# Mutating a minibinder against a NifU domain

The starting design is a 66-residue minibinder that lays a helix and a strand against its target, a NIF system FeS cluster assembly NifU N-terminal domain-containing protein from unclassified Desulfobacteraceae. All structures and effects here come from prediction, and real binding may differ.

Target sequence: MCLADGYGRVTGSCGDTVEIFLRFEKGKVKQASFQTDGCGSSTVCGSFAAELALGRTPDELTDITGETILEILGGLPEEDRHCAFLAADALQESLHNFMTRGKGKHQNSQL

Starting binder sequence: SESLKEFRKEFAEELLEFLKERGLKNPTVEPIRSDDRSLTIYIKAGDKRYEFSYEDGEIHIRELED

In silico complex, binder last:
């Protein structure tokens, strides 16, 4: 694999863009990274979205939501709560991308 | 446990303060987890790289010059 296996990019109503890159090995997330042009809260939320993704299967990734991230952080100020949901949305987009294009190995030959 | 939840909250608060203090723009963040009691996050912004880690109840921050 010369690039990420799954890629997600989401722009929120606030104008912030968040990106998550996933690489899978043996059916689990091996590497995850996050980038944003948003505030520090967006970076923190993305950091933990990527951390939560590590070692998970595609099925397990569907369980990671904005509320999952908020629970890990012990909550956030009202003005920053959207950052958790944006990060989770980007993660789910990366998973969707993997499921639709990242099957370059074809599902039947690998799974 | 409750200590793991407390660690993440403390780590998040310190990371947020560090980001605000340094004014990093468009950072790329990559977490590495070696076990359930430690976490390292590599942060890249422009030509600057940082290692932000939690070990033994302490937060350690290093700028990577190499």
């Amino acid at each position: 694999m010369c690039l990420a296996d799954g890629y997600g990019r989401v722009t929120g109503s606030c104008g912030d863009t968040v990106e998550i890159f996933l690489r899978f090995e043996k059916g689990k997330v091996k590497q995850a990274s996050f980038q944003t042009d948003g505030c520090g809260s967006s970076t923190v939320c993305g950091s933990f979205a990527a951390e939560l993704a590590l070692g998970r299967t595609p099925d397990e990734l569907t369980d990671i939501t904005g509320e999952t991230i908020l629970e890990i952080l012990g909550g956030l100020p009202e003005e920053d709560r959207h950052c958790a949901f944006l990060a989770a949305d980007a993660l789910q987009e990366s998973l969707h991308n993997f499921m639709t294009r990242g099957k370059g190995k074809h599902q039947n030959s690998q799974l | 446990s409750e200590s793991l939840k407390e660690f993440r909250k403390e780590f998040a608060e310190e990371l947020l303060e560090f980001l605000k203090e340094r004014g990093l723009k468009n950072p790329t963040v990559e977490p590495i987890r070696s076990d359930d009691r430690s976490l390292t996050i590599y942060i890249k912004a422009g030509d600057k790289r940082y290692e932000f880690s939690y070990e033994d109840g302490e937060i350690h921050i290093r700028e990577l010059e190499d």

The binder's first helix runs along a target helix, with Arg8, Phe11 and Ala12 around target Phe48, and Leu15, Leu16 and Leu19 covering target Gly40, Thr43 and Val44. The binder's first strand pairs with a target strand through a backbone hydrogen bond from Val29 to target Phe34. Binder Arg8 and Arg33 form salt bridges with target Glu51.

Each mutant is made from the current lead, initially this design, and compared with it.

## Mutant 1

Is changing proline 31 to arginine and leucine 39 to arginine predicted to worsen binding?

Result: Yes, greatly, and no reliable pose emerges. In the lead, Pro31 rests on target Ala50, Glu51 and Leu54, and Leu39 on target Phe48 and Glu51. Despite the nearby acid, long charged side chains probably fit this largely nonpolar surface poorly.

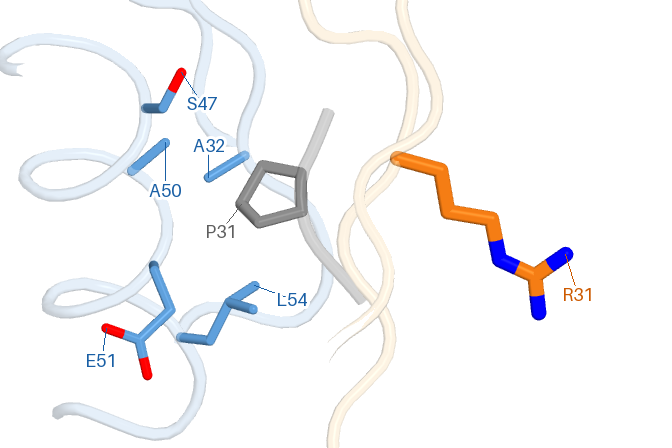
Proline 31 to arginine, overlaid on the lead's pose near target Ala50, Glu51 and Leu54, with the old side chain gray, the new orange and the target blue. Dashes in these pictures mark polar contacts in a single prediction; a bond that most other predictions lack is treated as absent in the text.

## Mutant 2

True or false: with leucine 15 to lysine and leucine 19 to glutamine, predicted binding falls below the lead's.

Result: True, far below, with no dependable placement. The leucines cover target Val44, Gly40 and Thr43, and polar replacements presumably lose the benefit of burying that patch.

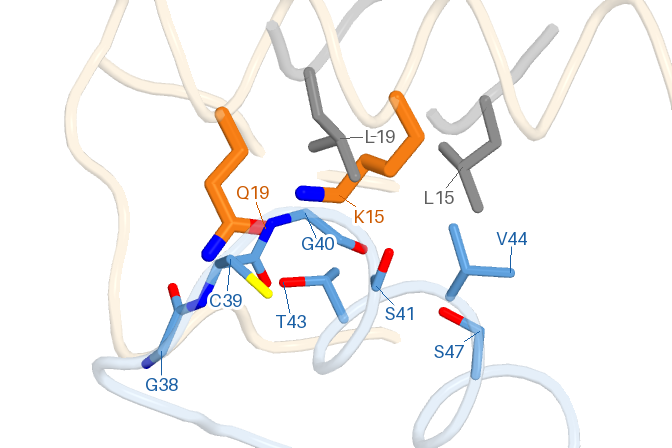
Leucine 15 to lysine and leucine 19 to glutamine, overlaid on the lead's pose near target Gly40, Thr43 and Val44.

## Mutant 3

Would ordering alanine 12 to phenylalanine plus leucine 16 to phenylalanine be expected to give a better binder?

Result: No, a much worse one, whose pose is uncertain. Ala12 normally meets target Phe48, and Leu16 meets target Gly40 and Val44. The rings may be too bulky for such closely packed helices.

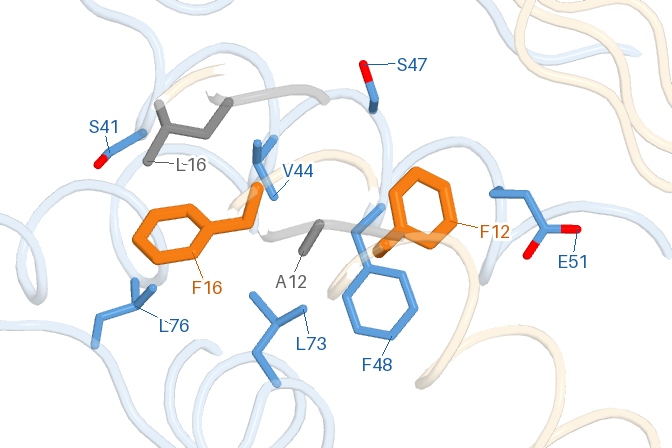
Alanine 12 and leucine 16, each to phenylalanine, near target Val44 and Phe48.

## Mutant 4

Which way does predicted affinity move with arginine 8 to methionine and valine 29 to serine?

Result: Sharply downward, leaving no trustworthy pose. Methionine cannot reproduce Arg8's salt bridge to target Glu51, and serine puts a hydroxyl where Val29 touches target Ser47. Either could be responsible.

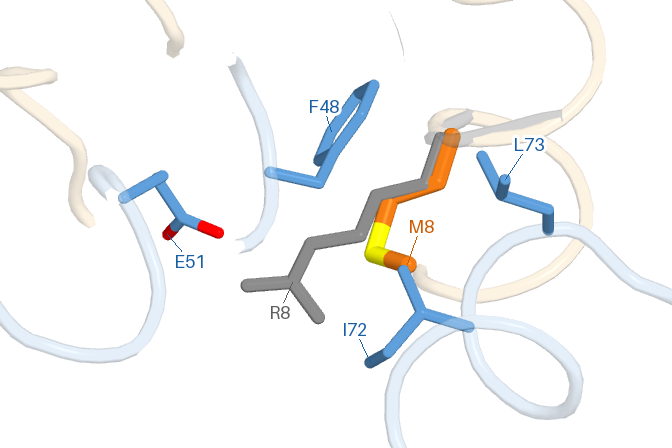
Arginine 8 to methionine, overlaid on the lead's pose near target Phe48, Glu51 and Ile72.

## Mutant 5

Do valine 29 to glycine and serine 34 to arginine bring stronger predicted binding?

Result: Yes, and this becomes the current lead. Gly29 gives up contact with target Ser47 but keeps the backbone bond to target Phe34. Binder Pro27 gains a backbone bond to target Thr36, while Ala12 and Leu16 reach target Leu73 and Ser41. Binder residue 34 has no lasting contact in either form, so glycine plausibly lets the chains settle closer, though its effect is not isolated.

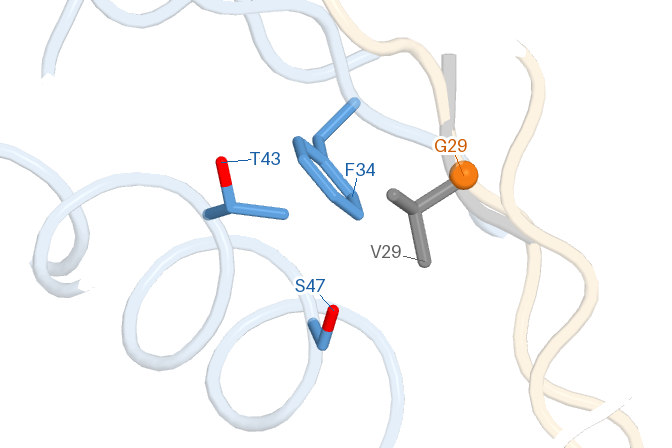
Valine 29 to glycine, near target Phe34, Thr43 and Ser47.

## Mutant 6

Is the mutant with leucine 15 to phenylalanine and lysine 20 to histidine expected to bind worse?

Result: Yes, worse. Phe15 adds target Thr43 to its Val44 contact, but Ala12, Leu16 and Ile41 lose their contacts with target Leu73, Ser41 and Phe48, respectively. The ring may wedge the helices apart. His20 also drops lysine's faint contact with target Asp80.

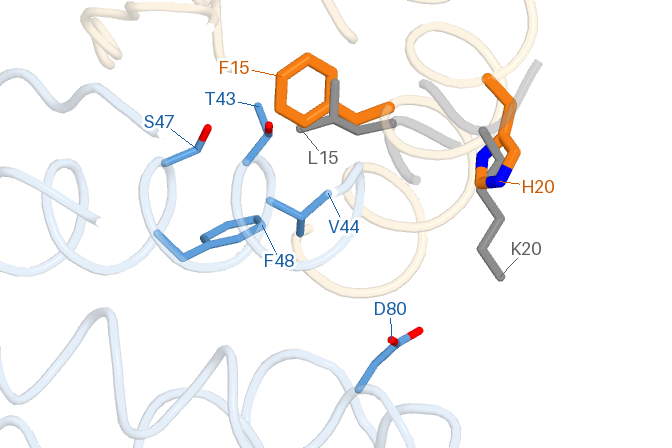
Leucine 15 to phenylalanine and lysine 20 to histidine, with target Thr43, Val44 and Asp80.

## Mutant 7

True or false: proline 27 to valine with isoleucine 43 to leucine is predicted to weaken binding.

Result: False; it improves, and both mutations enter the current lead. Val27 keeps the backbone bond to target Thr36 and the packing on target Thr43. Leu43 only grazes target Phe34, which isoleucine packed against, and the contacts lost in mutant 6 vanish here too. Contacts therefore don't explain the gain, although valine generally suits a strand better than proline.

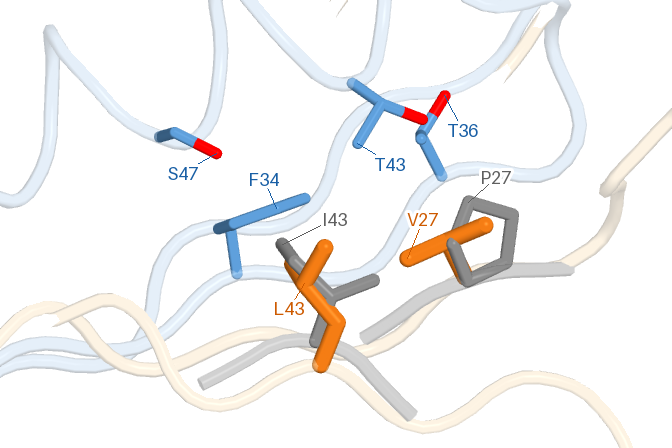
Proline 27 to valine and isoleucine 43 to leucine, near target Phe34, Thr36 and Thr43.

## Mutant 8

Should an order for valine 27 to glutamine plus threonine 28 to leucine yield a better predicted binder?

Result: No, a far worse one. Yet Gln27 adds a hydrogen bond to target Thr43, and Leu28 packs against target Gln35, which threonine only brushed. The contacts offer no explanation; losing two strand-favoring, beta-branched residues might.

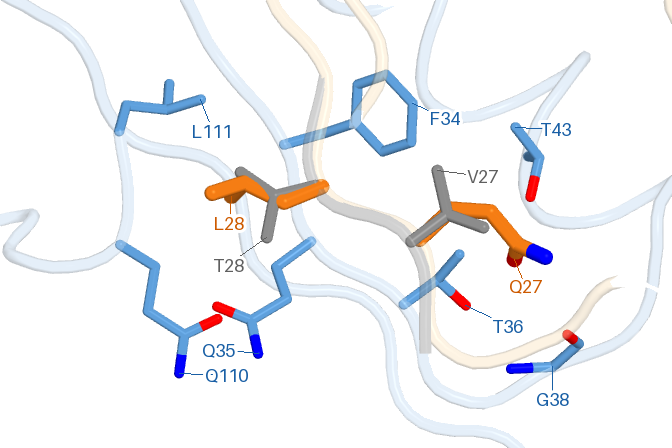
Valine 27 to glutamine and threonine 28 to leucine, near target Gln35, Thr36 and Thr43.

## Mutant 9

Where does computed affinity go with lysine 9 to aspartate and glutamate 30 to asparagine?

Result: Downward. Lys9 lies against target Leu73 and Gly74, which aspartate hardly reaches. Asn30 still touches target Ser33 but loses the hydrogen bond and packing with target Gln31. Both replacements may simply be too short.

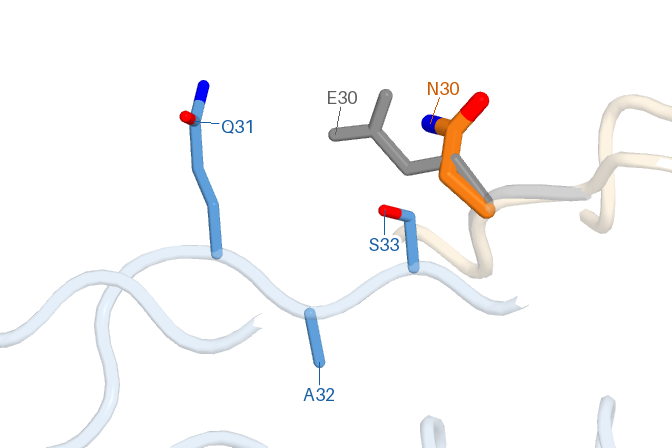
Glutamate 30 to asparagine, beside target Gln31 and Ser33.

## Mutant 10

Do lysine 25 to arginine and threonine 28 to serine strengthen modelled binding?

Result: No, it roughly matches the lead's, and the lead stays. Arg25 trades a glancing contact with target Gly38 for a hydrogen bond to the backbone of target Asp37. Ser28 packs on target Gln35, while Glu30 loses packing on target Gln31. These changes may be minor or may cancel.

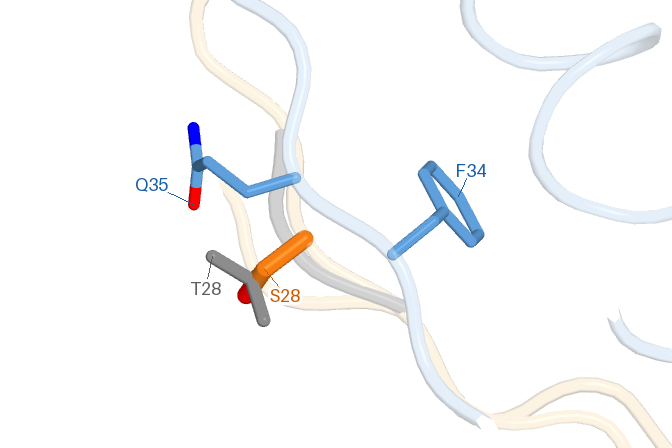
Threonine 28 to serine, beside target Phe34 and Gln35.

## Mutant 11

Is the mutant carrying leucine 16 to glutamate and valine 27 to methionine predicted to bind worse?

Result: Yes, worse. Glu16 leaves target Val44, instead touching target Cys39 and hydrogen bonding to the backbone of target Gly40. Met27 loses target Thr43. The pose shifts, and Arg8 loses both target Phe48 and its Glu51 salt bridge. A charge on the helix's nonpolar face may drive the movement.

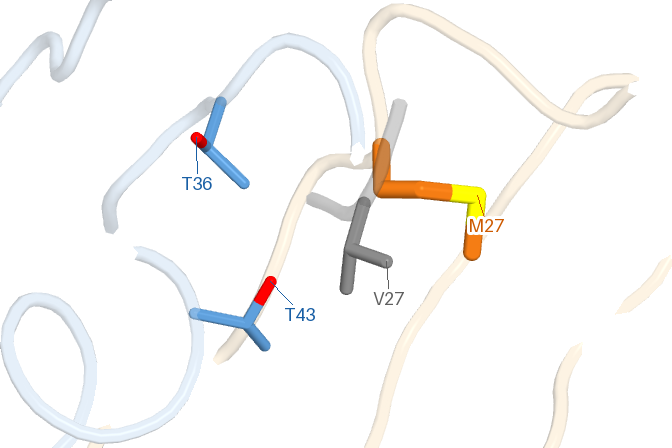
Valine 27 to methionine, near target Thr36 and Thr43.

## Mutant 12

True or false: glycine 29 to threonine with proline 31 to tyrosine lowers predicted affinity.

Result: True. Thr29 adds packing on target Phe34 and a hydrogen bond to target Ser47. However, Tyr31 moves to target Gln31, leaving proline's Ala50, Glu51 and Leu54 patch to binder Ile32, and Glu30 loses its contacts. The added bulk apparently displaces this end of the strand.

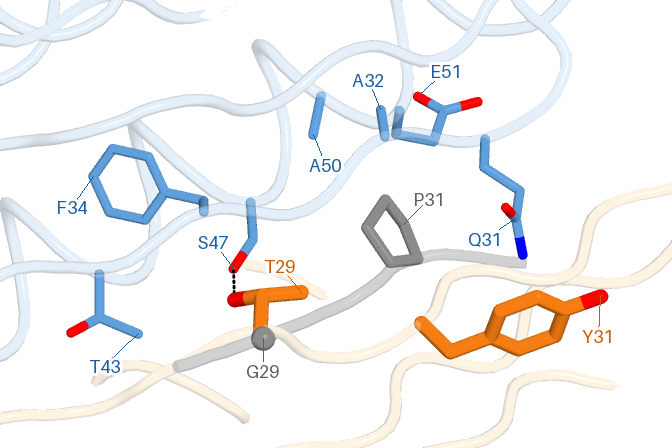
Glycine 29 to threonine and proline 31 to tyrosine, near target Gln31, Phe34 and Ser47.

## Mutant 13

Would ordering leucine 15 to phenylalanine with glycine 29 to isoleucine give a better binder, as modelled?

Result: No, a much worse one. Phe15 again touches target Thr43 and Val44, and Ile29 presses on target Phe34, Thr43 and Ser47. Meanwhile Lys9 loses target Gly74, and Glu30 its packing on target Gln31 and Ser33. Both larger side chains meet Thr43, suggesting crowding.

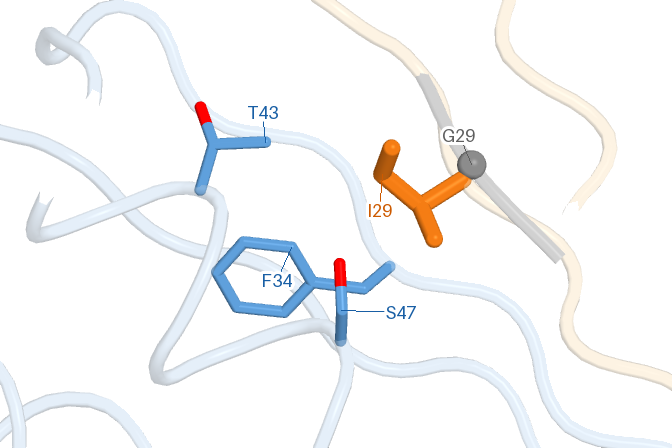
Glycine 29 to isoleucine, near target Phe34, Thr43 and Ser47.

## Mutant 14

Which direction does expected affinity take with threonine 28 to serine and proline 31 to valine?

Result: It stays about level, so the lead is retained. Ser28 behaves as in mutant 10. Val31 keeps proline's contacts, adds target Ser47, and uses a backbone NH, which proline lacks, to bond with target Ala32. A compact nonpolar residue seems sufficient here.

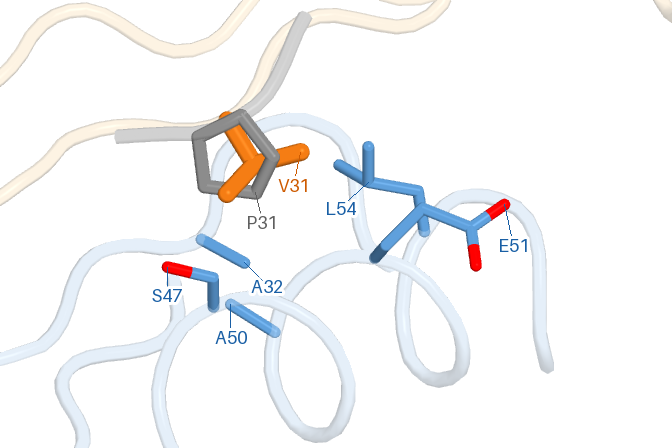
Proline 31 to valine, near target Ala32, Ala50, Glu51 and Leu54.

## Mutant 15

Do phenylalanine 11 to methionine and leucine 15 to methionine produce stronger predicted binding?

Result: Yes, and this is now the current lead. Met11 stays on target Phe48, and Met15 switches to that ring from target Val44. Binder Leu16, Ile41 and Leu43 gain packing on target Ser41, Phe48 and Thr43, respectively. Flexible methionines probably mold around the ring and allow a snugger fit, though their separate shares are unknown.

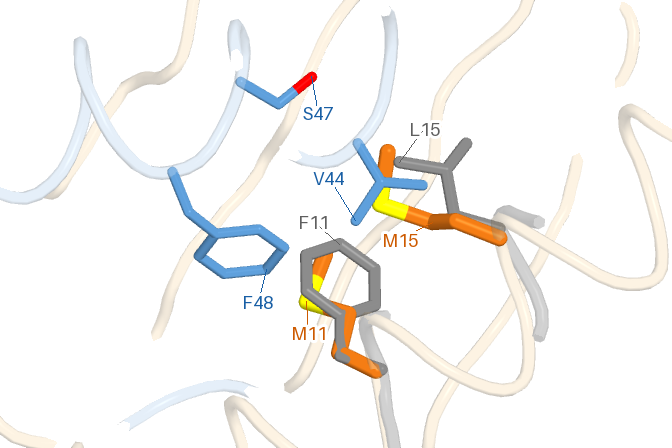
Phenylalanine 11 and leucine 15, each to methionine, near target Val44 and Phe48.

## Mutant 16

Is the mutant with alanine 12 to tyrosine and proline 31 to glutamate computed to bind worse?

Result: Yes, worse. Tyr12 spreads from target Phe48 to Val44, Ser47 and Leu73 and hydrogen bonds to target Glu51, but Arg8, Lys9 and Met11 lose packing. Glu31 holds no stable contact, and Ile32 again takes its place. Tyrosine may crowd its neighbors, while glutamate may be repelled by target Glu51.

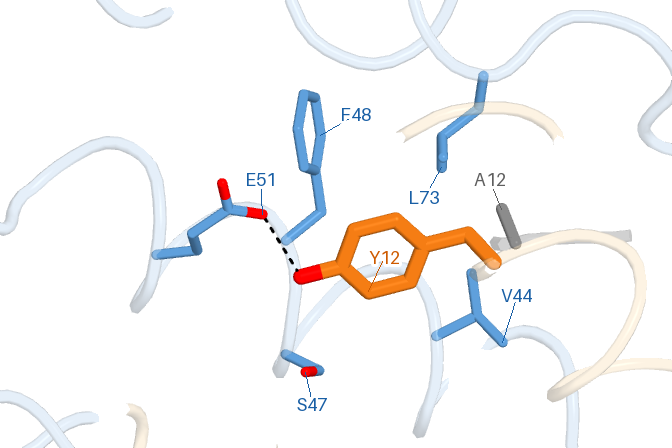
Alanine 12 to tyrosine, among target Val44, Phe48, Glu51 and Leu73.

## Mutant 17

True or false: lysine 9 to arginine with aspartate 47 to asparagine reduces predicted binding.

Result: False; it is about equal, and the lead stands. Arg9, also long and positive, touches target Gly74 as lysine does. Binder residue 47 sits in a loop without persistent target contact either way.

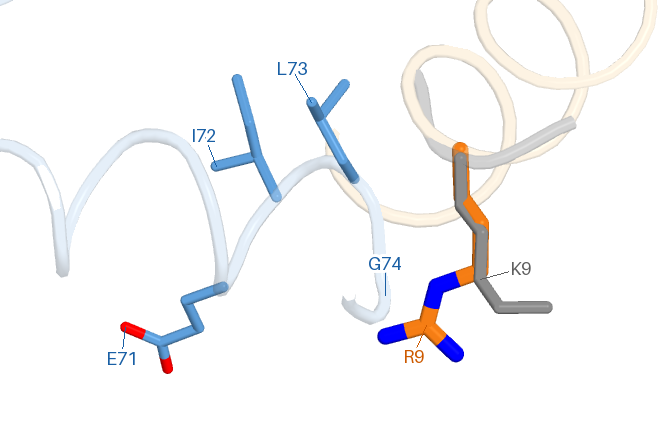
Lysine 9 to arginine, near target Leu73 and Gly74.

## Mutant 18

Would ordering arginine 8 to glutamate plus methionine 11 to glutamine be predicted to give a better binder?

Result: No, a worse one. Glu8 replaces the salt bridge with a like charge beside target Glu51. Gln11 scarcely touches target Phe48, and Met15 loses it too. Repulsion and poorer cover of the ring probably both contribute.

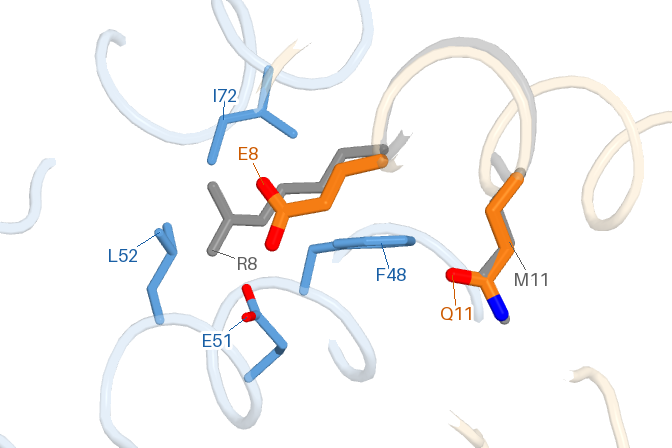
Arginine 8 to glutamate and methionine 11 to glutamine, near target Phe48 and Glu51.

## What the predictions favor

The best design is mutant 15, which also carries the mutations of mutants 5 and 7. It has a confidently modelled interface and is predicted to bind far better than the start.

Final binder sequence: SESLKEFRKEMAEEMLEFLKERGLKNVTGEPIRRDDRSLTIYLKAGDKRYEFSYEDGEIHIRELED

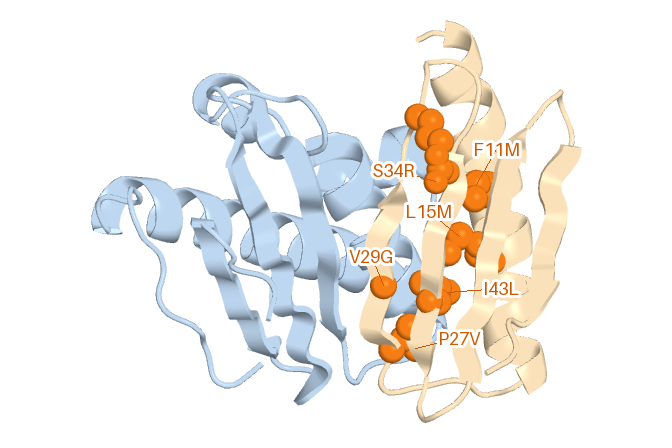
The final complex, with the target pale blue, the binder pale orange and mutated side chains as orange spheres.

Since mutations came in pairs, preferences at single positions remain inferences.

The predictions favor close, nonpolar cover of the target helix. Binder Met11, Ala12, Met15, Leu39 and Ile41 surround target Phe48, while Leu16 and Leu19 cover the stretch from target Gly40 to Val44. Target Glu51 favors positive partners, supplied by Arg8 and Arg33, and binder position 9 accepts lysine or arginine.

Along the target strand, the predictions favor backbone pairing with Phe34 and Thr36, using valine at binder position 27 and glycine at 29. Glutamate at 30 reaches target Gln31, and proline or valine at 31 fits target Ala50, Glu51 and Leu54.

They disfavor aromatic rings at binder positions 12, 15, 16 and 31, bulk at 29, polar residues on the helix's packing face, and acids near target Glu51. Extra contacts often fail to improve predicted binding, especially when neighboring residues lose theirs.